# Fitting a minibinder to a clostridial transglutaminase-like protein

The surface that this 91-residue minibinder covered was largely hydrophobic: the face of the target's first helix, with neighbouring strands and loops and a few charged side chains. The target was a transglutaminase-like domain-containing protein from Clostridium, possibly just one domain of it. All structures and binding effects described here were computed, and none was measured in a laboratory.

Target sequence: MAAALSIILTECCLAMGMKARIVYLIPFSPYDGDNHVVCEVFISEKRKWIMLDPTYSGYIMDNNYNIYSILELRYALASRTSIKFSEKFNYNGDYEIDFKEMGTYYAKNLFYLSCREIQTFNSEQLNDNRIRV

Starting binder: DDDDFDLDDDEELSPDPDAFIKYVKKRYKKYAKKKNGDEKEGESEFLIIVLILLEALEEFLSDDTKKRLKYFKRRLLKLFTSDDDDFDEDD

Backbone model:
Amino acid sequence: MAAALSIILTECCLAMGMKARIVYLIPFSPYDGDNHVVCEVFISEKRKWIMLDPTYSGYIMDNNYNIYSILELRYALASRTSIKFSEKFNYNGDYEIDFKEMGTYYAKNLFYLSCREIQTFNSEQLNDNRIRV
Amino acid sequence: DDDDFDLDDDEELSPDPDAFIKYVKKRYKKYAKKKNGDEKEGESEFLIIVLILLEALEEFLSDDTKKRLKYFKRRLLKLFTSDDDDFDEDD
Repeated sequence: MAAALSIILTECCLAMGMKARIVYLIPFSPYDGDNHVVCEVFISEKRKWIMLDPTYSGYIMDNNYNIYSILELRYALASRTSIKFSEKFNYNGDYEIDFKEMGTYYAKNLFYLSCREIQTFNSEQLNDNRIRV
Repeated sequence: DDDDFDLDDDEELSPDPDAFIKYVKKRYKKYAKKKNGDEKEGESEFLIIVLILLEALEEFLSDDTKKRLKYFKRRLLKLFTSDDDDFDEDD
């Protein structure tokens, strides 16, 4: 249900007048069907995006407790920079998670990023998937 | 025989917060029934996930946007907790 949760959270942010988008996190291998879906929200006061992951009820921060954007998280994982998981990460999980394995899971899925070029409520006729390396 | 672009994706959700909150509640009920069988417990868990993540936004927001968030959170909580039925007159 990652897509449904991410859609609802994104639409909540849009309803508050914030810029938000659904982002698909896609692994390098086309044979790896285990992708992931998250929400990114633009914080005008900081002029930056932040990643929110509703599947795990959480987000990921730098060592100063600033919330990472998706691209910042990708760079941090590639650089082996320490990351911090939010306090209630995996709050509704049925099983405990190994946070080292969780970091590996994000890293493998942060190879391609796909989102709509323009994210609005229920409106878009452009079917535009972009591959980022 | 090729892929169809979904050019009929033309429904626009209203920016009206109350209409949106009704939509979220309707969609959430469908999810909760499918997952747990007990709609009220499933509704509470889903609402908690949304509230936790909306609270993460609060420290980054201007005072005006915080007011909108506080209103939005209050309306979500009210609609999902059945506060009009918290009287004990049902037994």

At the outset, the binder's second and fourth helices met the target's first helix, while its third helix ran across the adjacent strands and loops. Each trial made two changes to the running best, initially the starting binder, and was compared with it. Changed residues always belong to the binder, and the partners they contact belong to the target.

## The second and third helices

Trial 1 put histidine in place of Leu7 and leucine in place of Tyr31, and the modelled interaction stayed about the same. Position 7, in the first helix, had no lasting partner either way. Tyr31, in the second, had grazed the target's Met1, whereas leucine rested against Ala4. Neither change was kept.

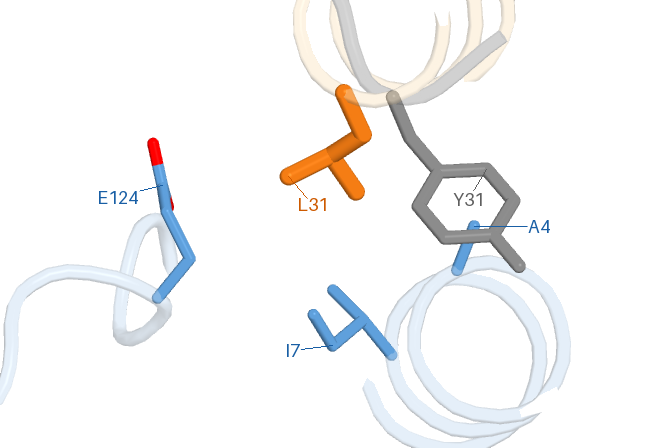
Leucine in place of Tyr31 near the target's Ala4, Ile7 and Glu124, with the old binder overlaid on the new pose; the old side chain is grey, the new one orange and target residues blue. In every panel, a dashed line is a polar contact in that particular model; some don't hold up in repeat predictions, and the text doesn't count them.

With leucine in place of both Phe20 and Ile52, trial 2 made no real difference to the modelled interaction and was set aside. The smaller residue at 20 kept Ala15 and exchanged Glu11 and Cys12 for Phe121. In the third helix, the new leucine held Lys88 but lost Tyr91.

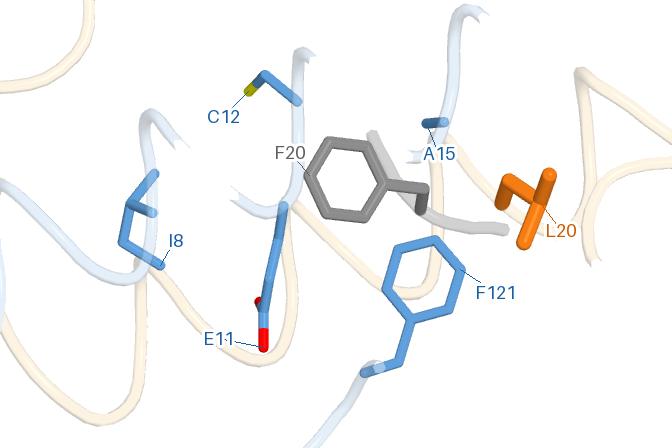
Leucine in place of Phe20, with the target's Glu11, Cys12, Ala15 and Phe121.

Trial 3 introduced leucine in place of Tyr23 and tyrosine in place of Leu53. The modelled interaction got weaker, and the binder could not be placed reliably. Tyr23 had only brushed Glu11, but Leu53 had nestled among Leu9, Pro54, Ser57 and Gly58. A bulky ring may not fit there, although the pairing left the cause open.

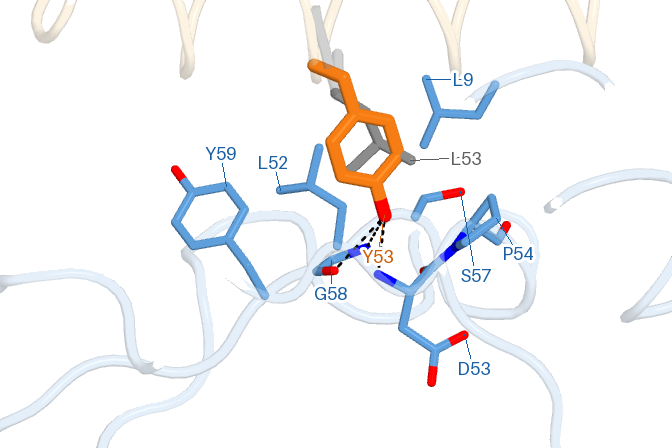
Tyrosine in place of Leu53, with the target's Leu9, Pro54, Ser57 and Gly58.

Arginine in place of Phe20 and tyrosine in place of Phe60 made the modelled interaction stronger in trial 4, giving a new running best. Arg20 stayed against Ala15 and hydrogen-bonded to the backbone of Leu14. Tyr60, ending the third helix, kept the ring's contacts with Ile43, Lys46 and Ile67 and added a hydrogen bond to the Ile67 backbone. The binder's Arg27 also gained salt bridges to Glu11 and Glu124. Both changes thus combined packing with polar contact, and either could have helped.

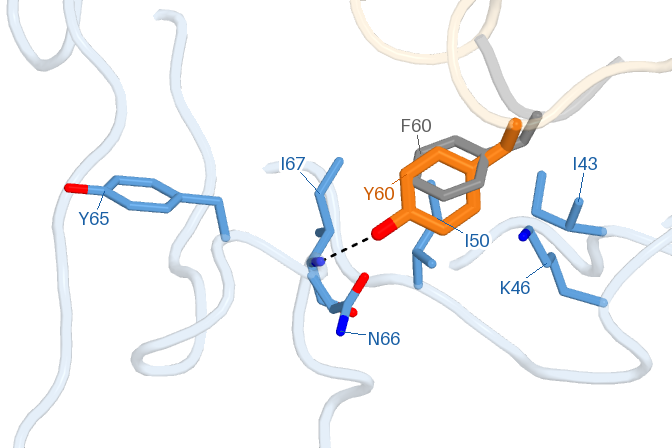
Tyrosine in place of Phe60, with the target's Ile43, Lys46 and Ile67.

## Positions facing the target's helix and strands

In trial 5, tyrosine in place of Arg27 and phenylalanine in place of Ile49 weakened the modelled interaction and left the pose uncertain. Tyrosine could not supply the charge behind Arg27's salt bridges. Phenylalanine, meanwhile, may have crowded the space that Ile49 had occupied beside Leu5, Pro54 and Asn92.

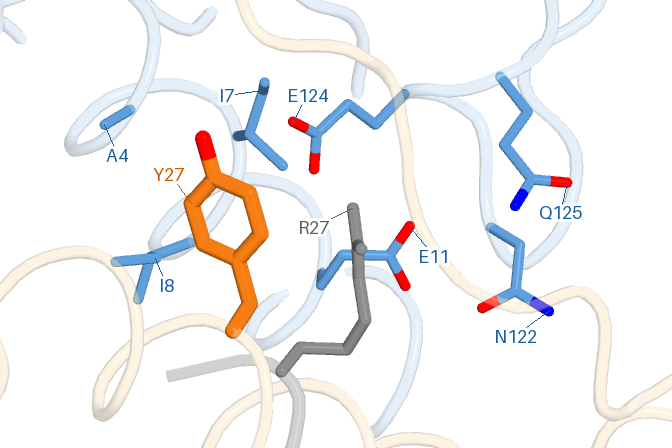
Tyrosine in place of Arg27, with the target's Glu11, Asn122 and Glu124.

Trial 6 used tryptophan in place of Val24 and valine in place of Tyr60; the modelled interaction got weaker, with no dependable pose. Val24 had sat against Glu11 and Cys12, where tryptophan may be too large. Valine at 60 lacked tyrosine's reach and its hydrogen-bonding group.

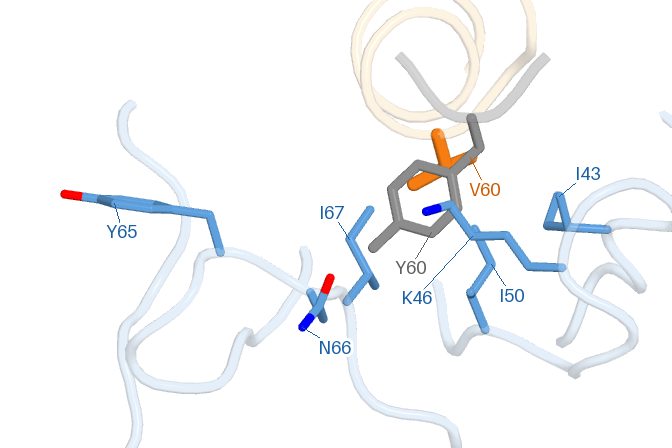
Valine in place of Tyr60, with the target's Ile43, Lys46 and Ile67.

Lysine in place of Arg27 and aspartate in place of Gly42 left the modelled interaction much as it was in trial 7, and neither was retained. Lysine kept the Glu11 salt bridge and met Ile8, while giving up Glu124 and Asn122, which suggested that those outer links were dispensable. Position 42 had no regular partner before or after.

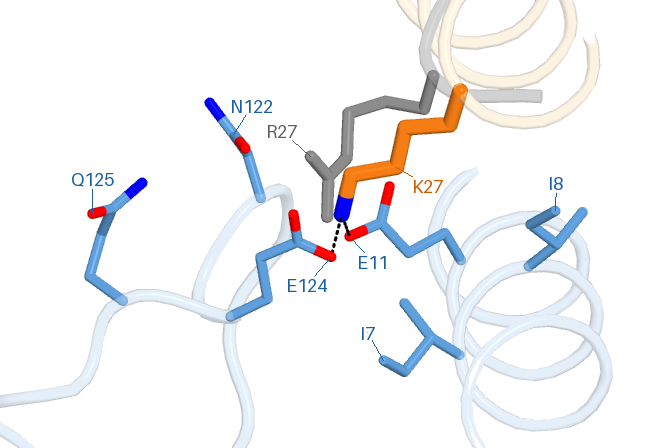
Lysine in place of Arg27, with the target's Ile8, Glu11, Asn122 and Glu124.

Trial 8 brought asparagine in place of Leu54 and valine in place of Leu57. The modelled interaction became far weaker, and no trustworthy pose emerged. Leu57 had reached into a hydrophobic patch of Met18, Val41, Ile50 and Leu52, while Leu54 had skimmed Leu9, Cys13 and Met16. Shortening one and making the other polar plausibly undermined the greasy middle of the interface.

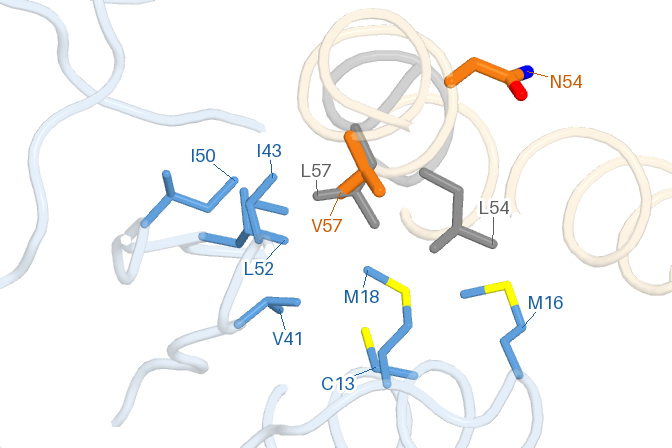
Asparagine in place of Leu54 and valine in place of Leu57, with the target's Cys13, Met16, Met18, Val41, Ile50 and Leu52.

## The rim and the flanks of the interface

For trial 9, tyrosine in place of Glu12 and histidine in place of Glu45 produced no appreciable shift in the modelled interaction, so the running best stood. Tyrosine gave the binder's first helix a contact with Phe121. Histidine, early in the third helix, preserved glutamate's hydrogen bond to Asn92, but the binder's Ile49 lost touch with that residue.

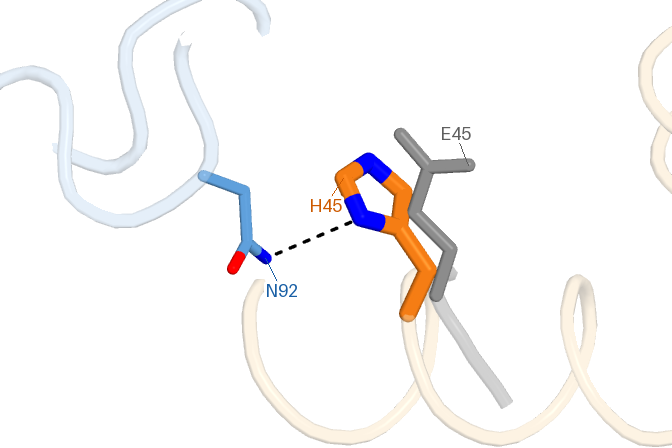
Histidine in place of the binder's Glu45, with the target's Asn92.

The tenth trial combined glutamine in place of Arg27 with tyrosine in place of Leu54, and the modelled interaction got weaker. Neutral glutamine lay against Ile8 without arginine's salt bridges, and Tyr54 found no stable partner. The binder's Arg20 now paired with Glu11, which apparently did not make up for the losses.

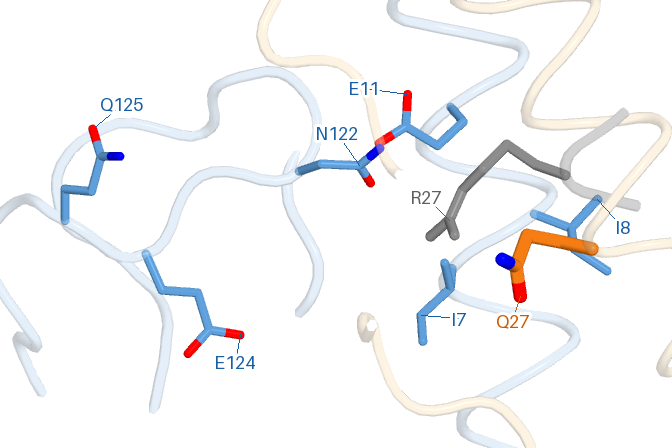
Glutamine in place of Arg27, with the target's Ile8, Glu11 and Glu124.

Trial 11, with asparagine in place of Lys30 and glycine in place of Ile48, left the modelled interaction essentially level and was not adopted. Position 30 remained away from the target. Glycine gave up most of isoleucine's contact with Tyr91, so that contact seemed to contribute little.

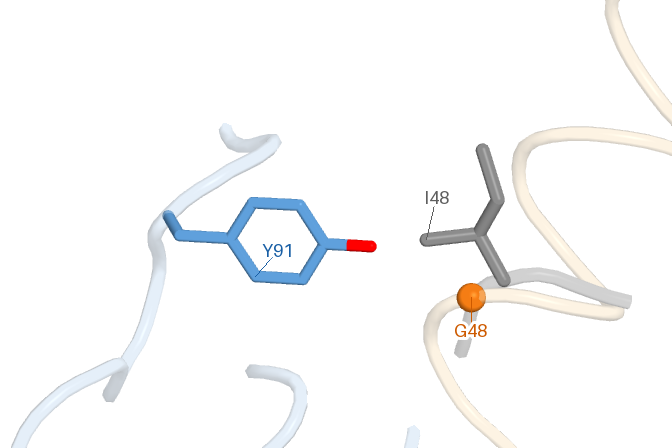
Glycine in place of Ile48, with the target's Tyr91.

Isoleucine in place of Tyr23 and leucine in place of Tyr31 came next, in trial 12, and the modelled interaction hardly moved. Ile23 kept the Phe121 contact and added Asn122; Leu31 kept Ala4 and added Ile8. Aliphatic side chains evidently could stand in for these rings, but the pair was not carried forward.

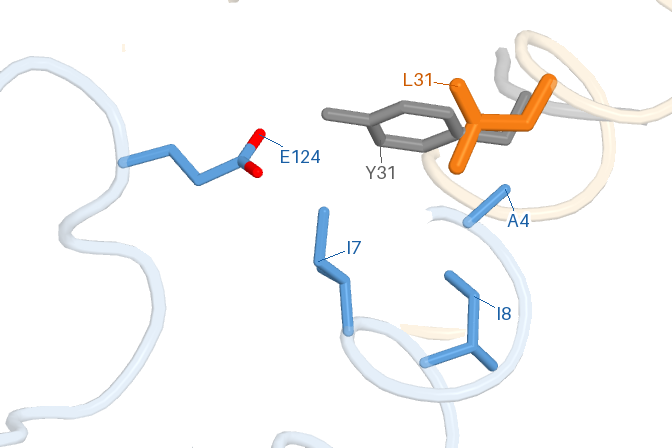
Leucine in place of Tyr31, with the target's Ala4, Ile7 and Ile8.

Trial 13 placed tryptophan in place of Glu12 and isoleucine in place of Val50. The modelled interaction held steady, and the running best remained. Tryptophan reached Leu14 and Phe121, and Ile50 met Ile8 and Leu9 where valine had just grazed Cys12. The contacts did not explain why this extra hydrophobic packing brought no gain.

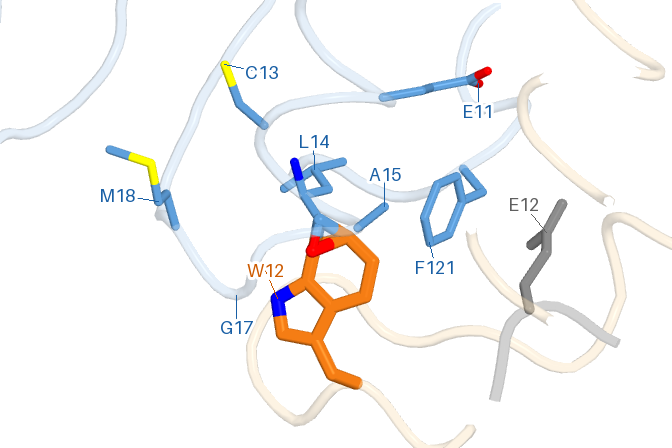
Tryptophan in place of Glu12, with the old binder overlaid on the new pose and the target's Leu14 and Phe121.

## Around the target's Glu11, Phe121 and Lys46

In trial 14, isoleucine in place of both Tyr23 and Val24 strengthened the modelled interaction, and this became the running best. Ile23 continued to lean on Phe121. Ile24 kept Glu11 and Cys12 and, one carbon larger than valine, also reached Phe121. Since Ile23 had brought no gain in trial 12, a snugger fit at 24 was the likelier reason, though that change was never tested alone.

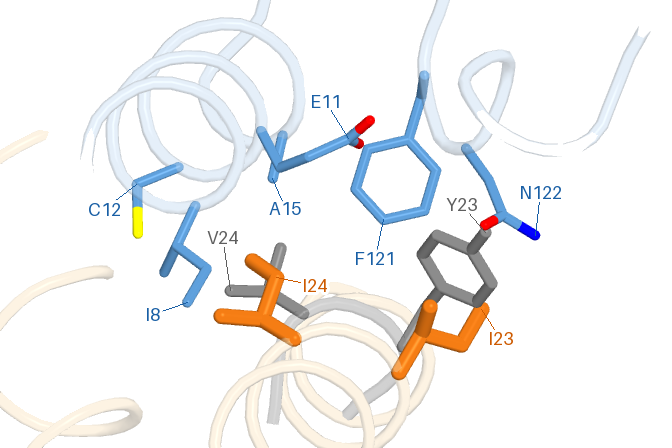
Isoleucine in place of Tyr23 and Val24, with the target's Glu11, Cys12 and Phe121.

Trial 15 paired lysine in place of Arg27 with glutamine in place of Tyr60. The modelled interaction got stronger, and both were carried forward. Lysine preserved the Glu11 salt bridge while dropping Ile8 and Asn122. Glutamine still lay along Ile43 and Ile67, but hydrogen-bonded to Lys46 instead of the Ile67 backbone. Lysine had made little difference in trial 7, which pointed tentatively to glutamine, whose amide suits a charged neighbour.

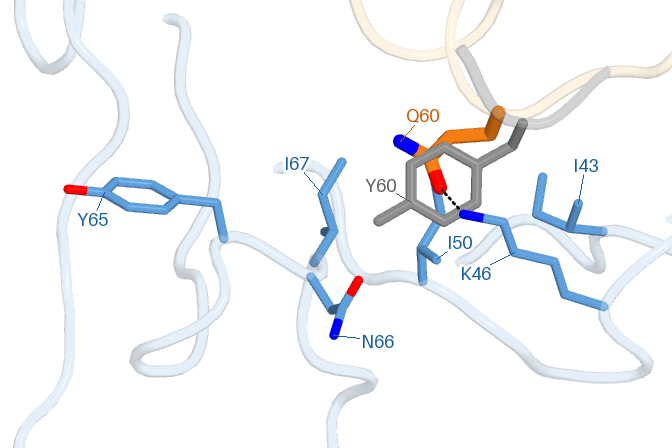
Glutamine in place of Tyr60, with the target's Ile43, Lys46 and Ile67.

With phenylalanine in place of Lys27 and glutamine in place of Ile48, the modelled interaction got much weaker in trial 16. The ring settled against Ala4, Ile7 and Ile8 but could not form a salt bridge, and the binder's Arg20 again turned to Glu11. Gln48 only skimmed Tyr91 and Asn92. Because glycine had been tolerated at 48, the lost charge at 27 was the more probable cause.

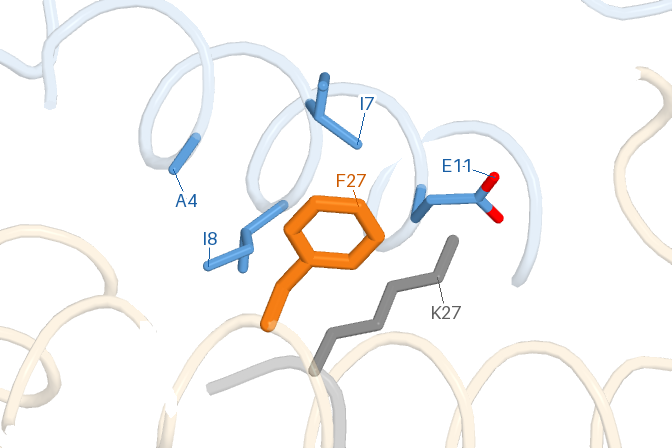
Phenylalanine in place of Lys27, with the target's Ala4, Ile7, Ile8 and Glu11.

## Along the third helix and the adjoining loop

Trial 17 had methionine in place of Ile48 and lysine in place of Ser62, with no clear effect on the modelled interaction; neither was kept. Methionine lost Tyr91. In the loop, lysine still touched the target's Glu45 but lost serine's hydrogen bonds to it, and no salt bridge formed despite the opposite charges.

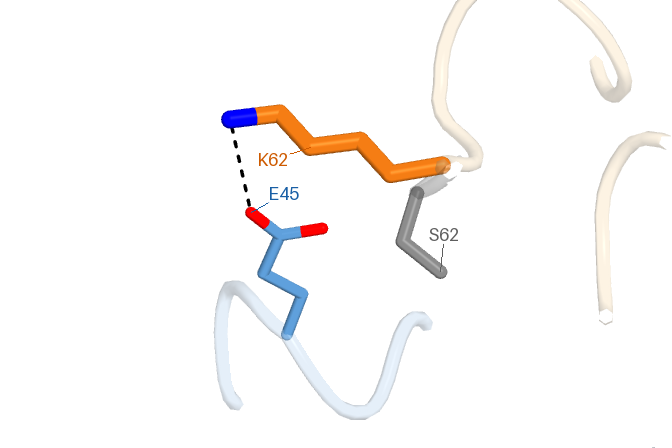
Lysine in place of Ser62, with the target's Glu45.

Asparagine in place of Lys35 and threonine in place of Ile49 made the modelled interaction stronger in trial 18, yielding a new running best. Position 35 merely lost a glancing contact with Met1. Threonine gave up Leu5, stayed against Pro54 and Ser57, and hydrogen-bonded to Ser57 and Asn92. A small, branched side chain with a hydroxyl probably suited this partly polar loop surface, although the changes were not separated.

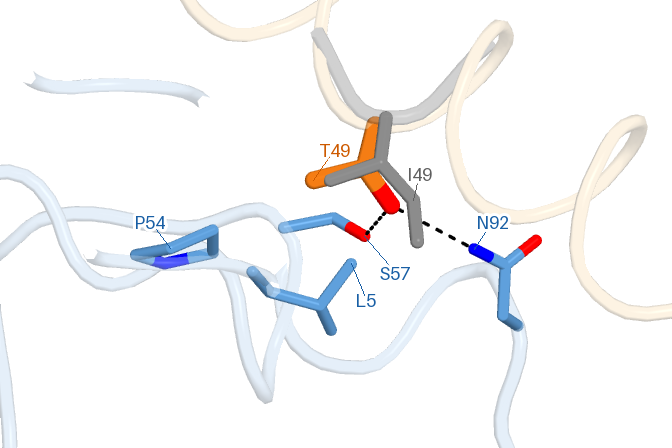
Threonine in place of Ile49, with the target's Leu5, Pro54, Ser57 and Asn92.

In trial 19, alanine in place of Tyr28 and histidine in place of Ala56 left the modelled interaction about equal, and they were not kept. Position 28 only brushed Ile8 in either form. Histidine added a hydrogen bond to alanine's contact with Tyr59, but the binder's Glu45 lost Asn92 and its Ile48 lost Tyr91, perhaps cancelling any benefit.

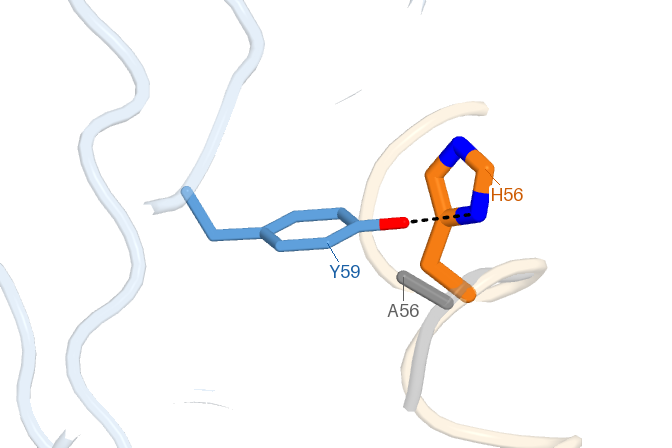
Histidine in place of Ala56, with the target's Tyr59.

## The whole interface

The best design overall came from trial 18, carrying Arg20, Ile23, Ile24, Lys27, Asn35, Thr49 and Gln60. Its modelled interaction was far stronger than the starting binder's, and its interface was predicted with confidence.

Final binder: DDDDFDLDDDEELSPDPDARIKIIKKKYKKYAKKNNGDEKEGESEFLITVLILLEALEEQLSDDTKKRLKYFKRRLLKLFTSDDDDFDEDD

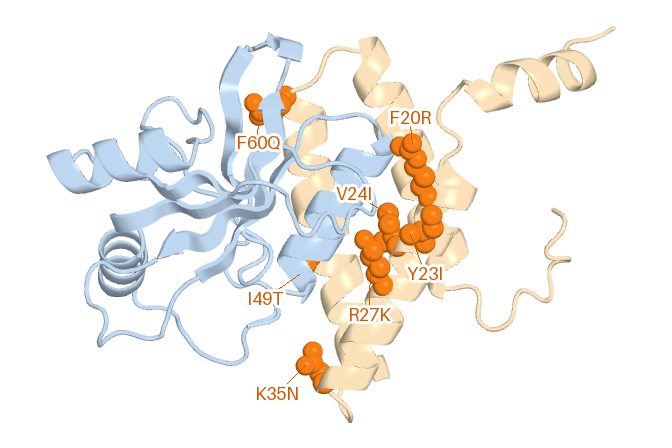
The final complex, with the target in pale blue, the binder in pale orange and side chains that differ from the start as orange spheres.

The predictions favoured a hydrophobic centre bordered by well-placed polar groups. In the binder, Phe46, Leu53, Leu57, Leu69 and Phe72 covered the target's first helix and nearby surface, while Ile23 and Ile24 met the target's Phe121. Position 27 did best with a positive charge facing the target's Glu11: every pair that removed it weakened the modelled interaction. Side chains able both to pack and to hydrogen-bond were favoured too: arginine at 20 by the target's Ala15, threonine at 49 by its Ser57 and Asn92, and tyrosine or glutamine at 60 by its Lys46 and Ile67.

With the caution that all changes came in pairs, the predictions argued against large rings at binder positions 24, 49 and 53, valine at 57 or 60, and replacing Leu54. Extra contacts from positions 12, 31, 50 and 56 brought no predicted gain.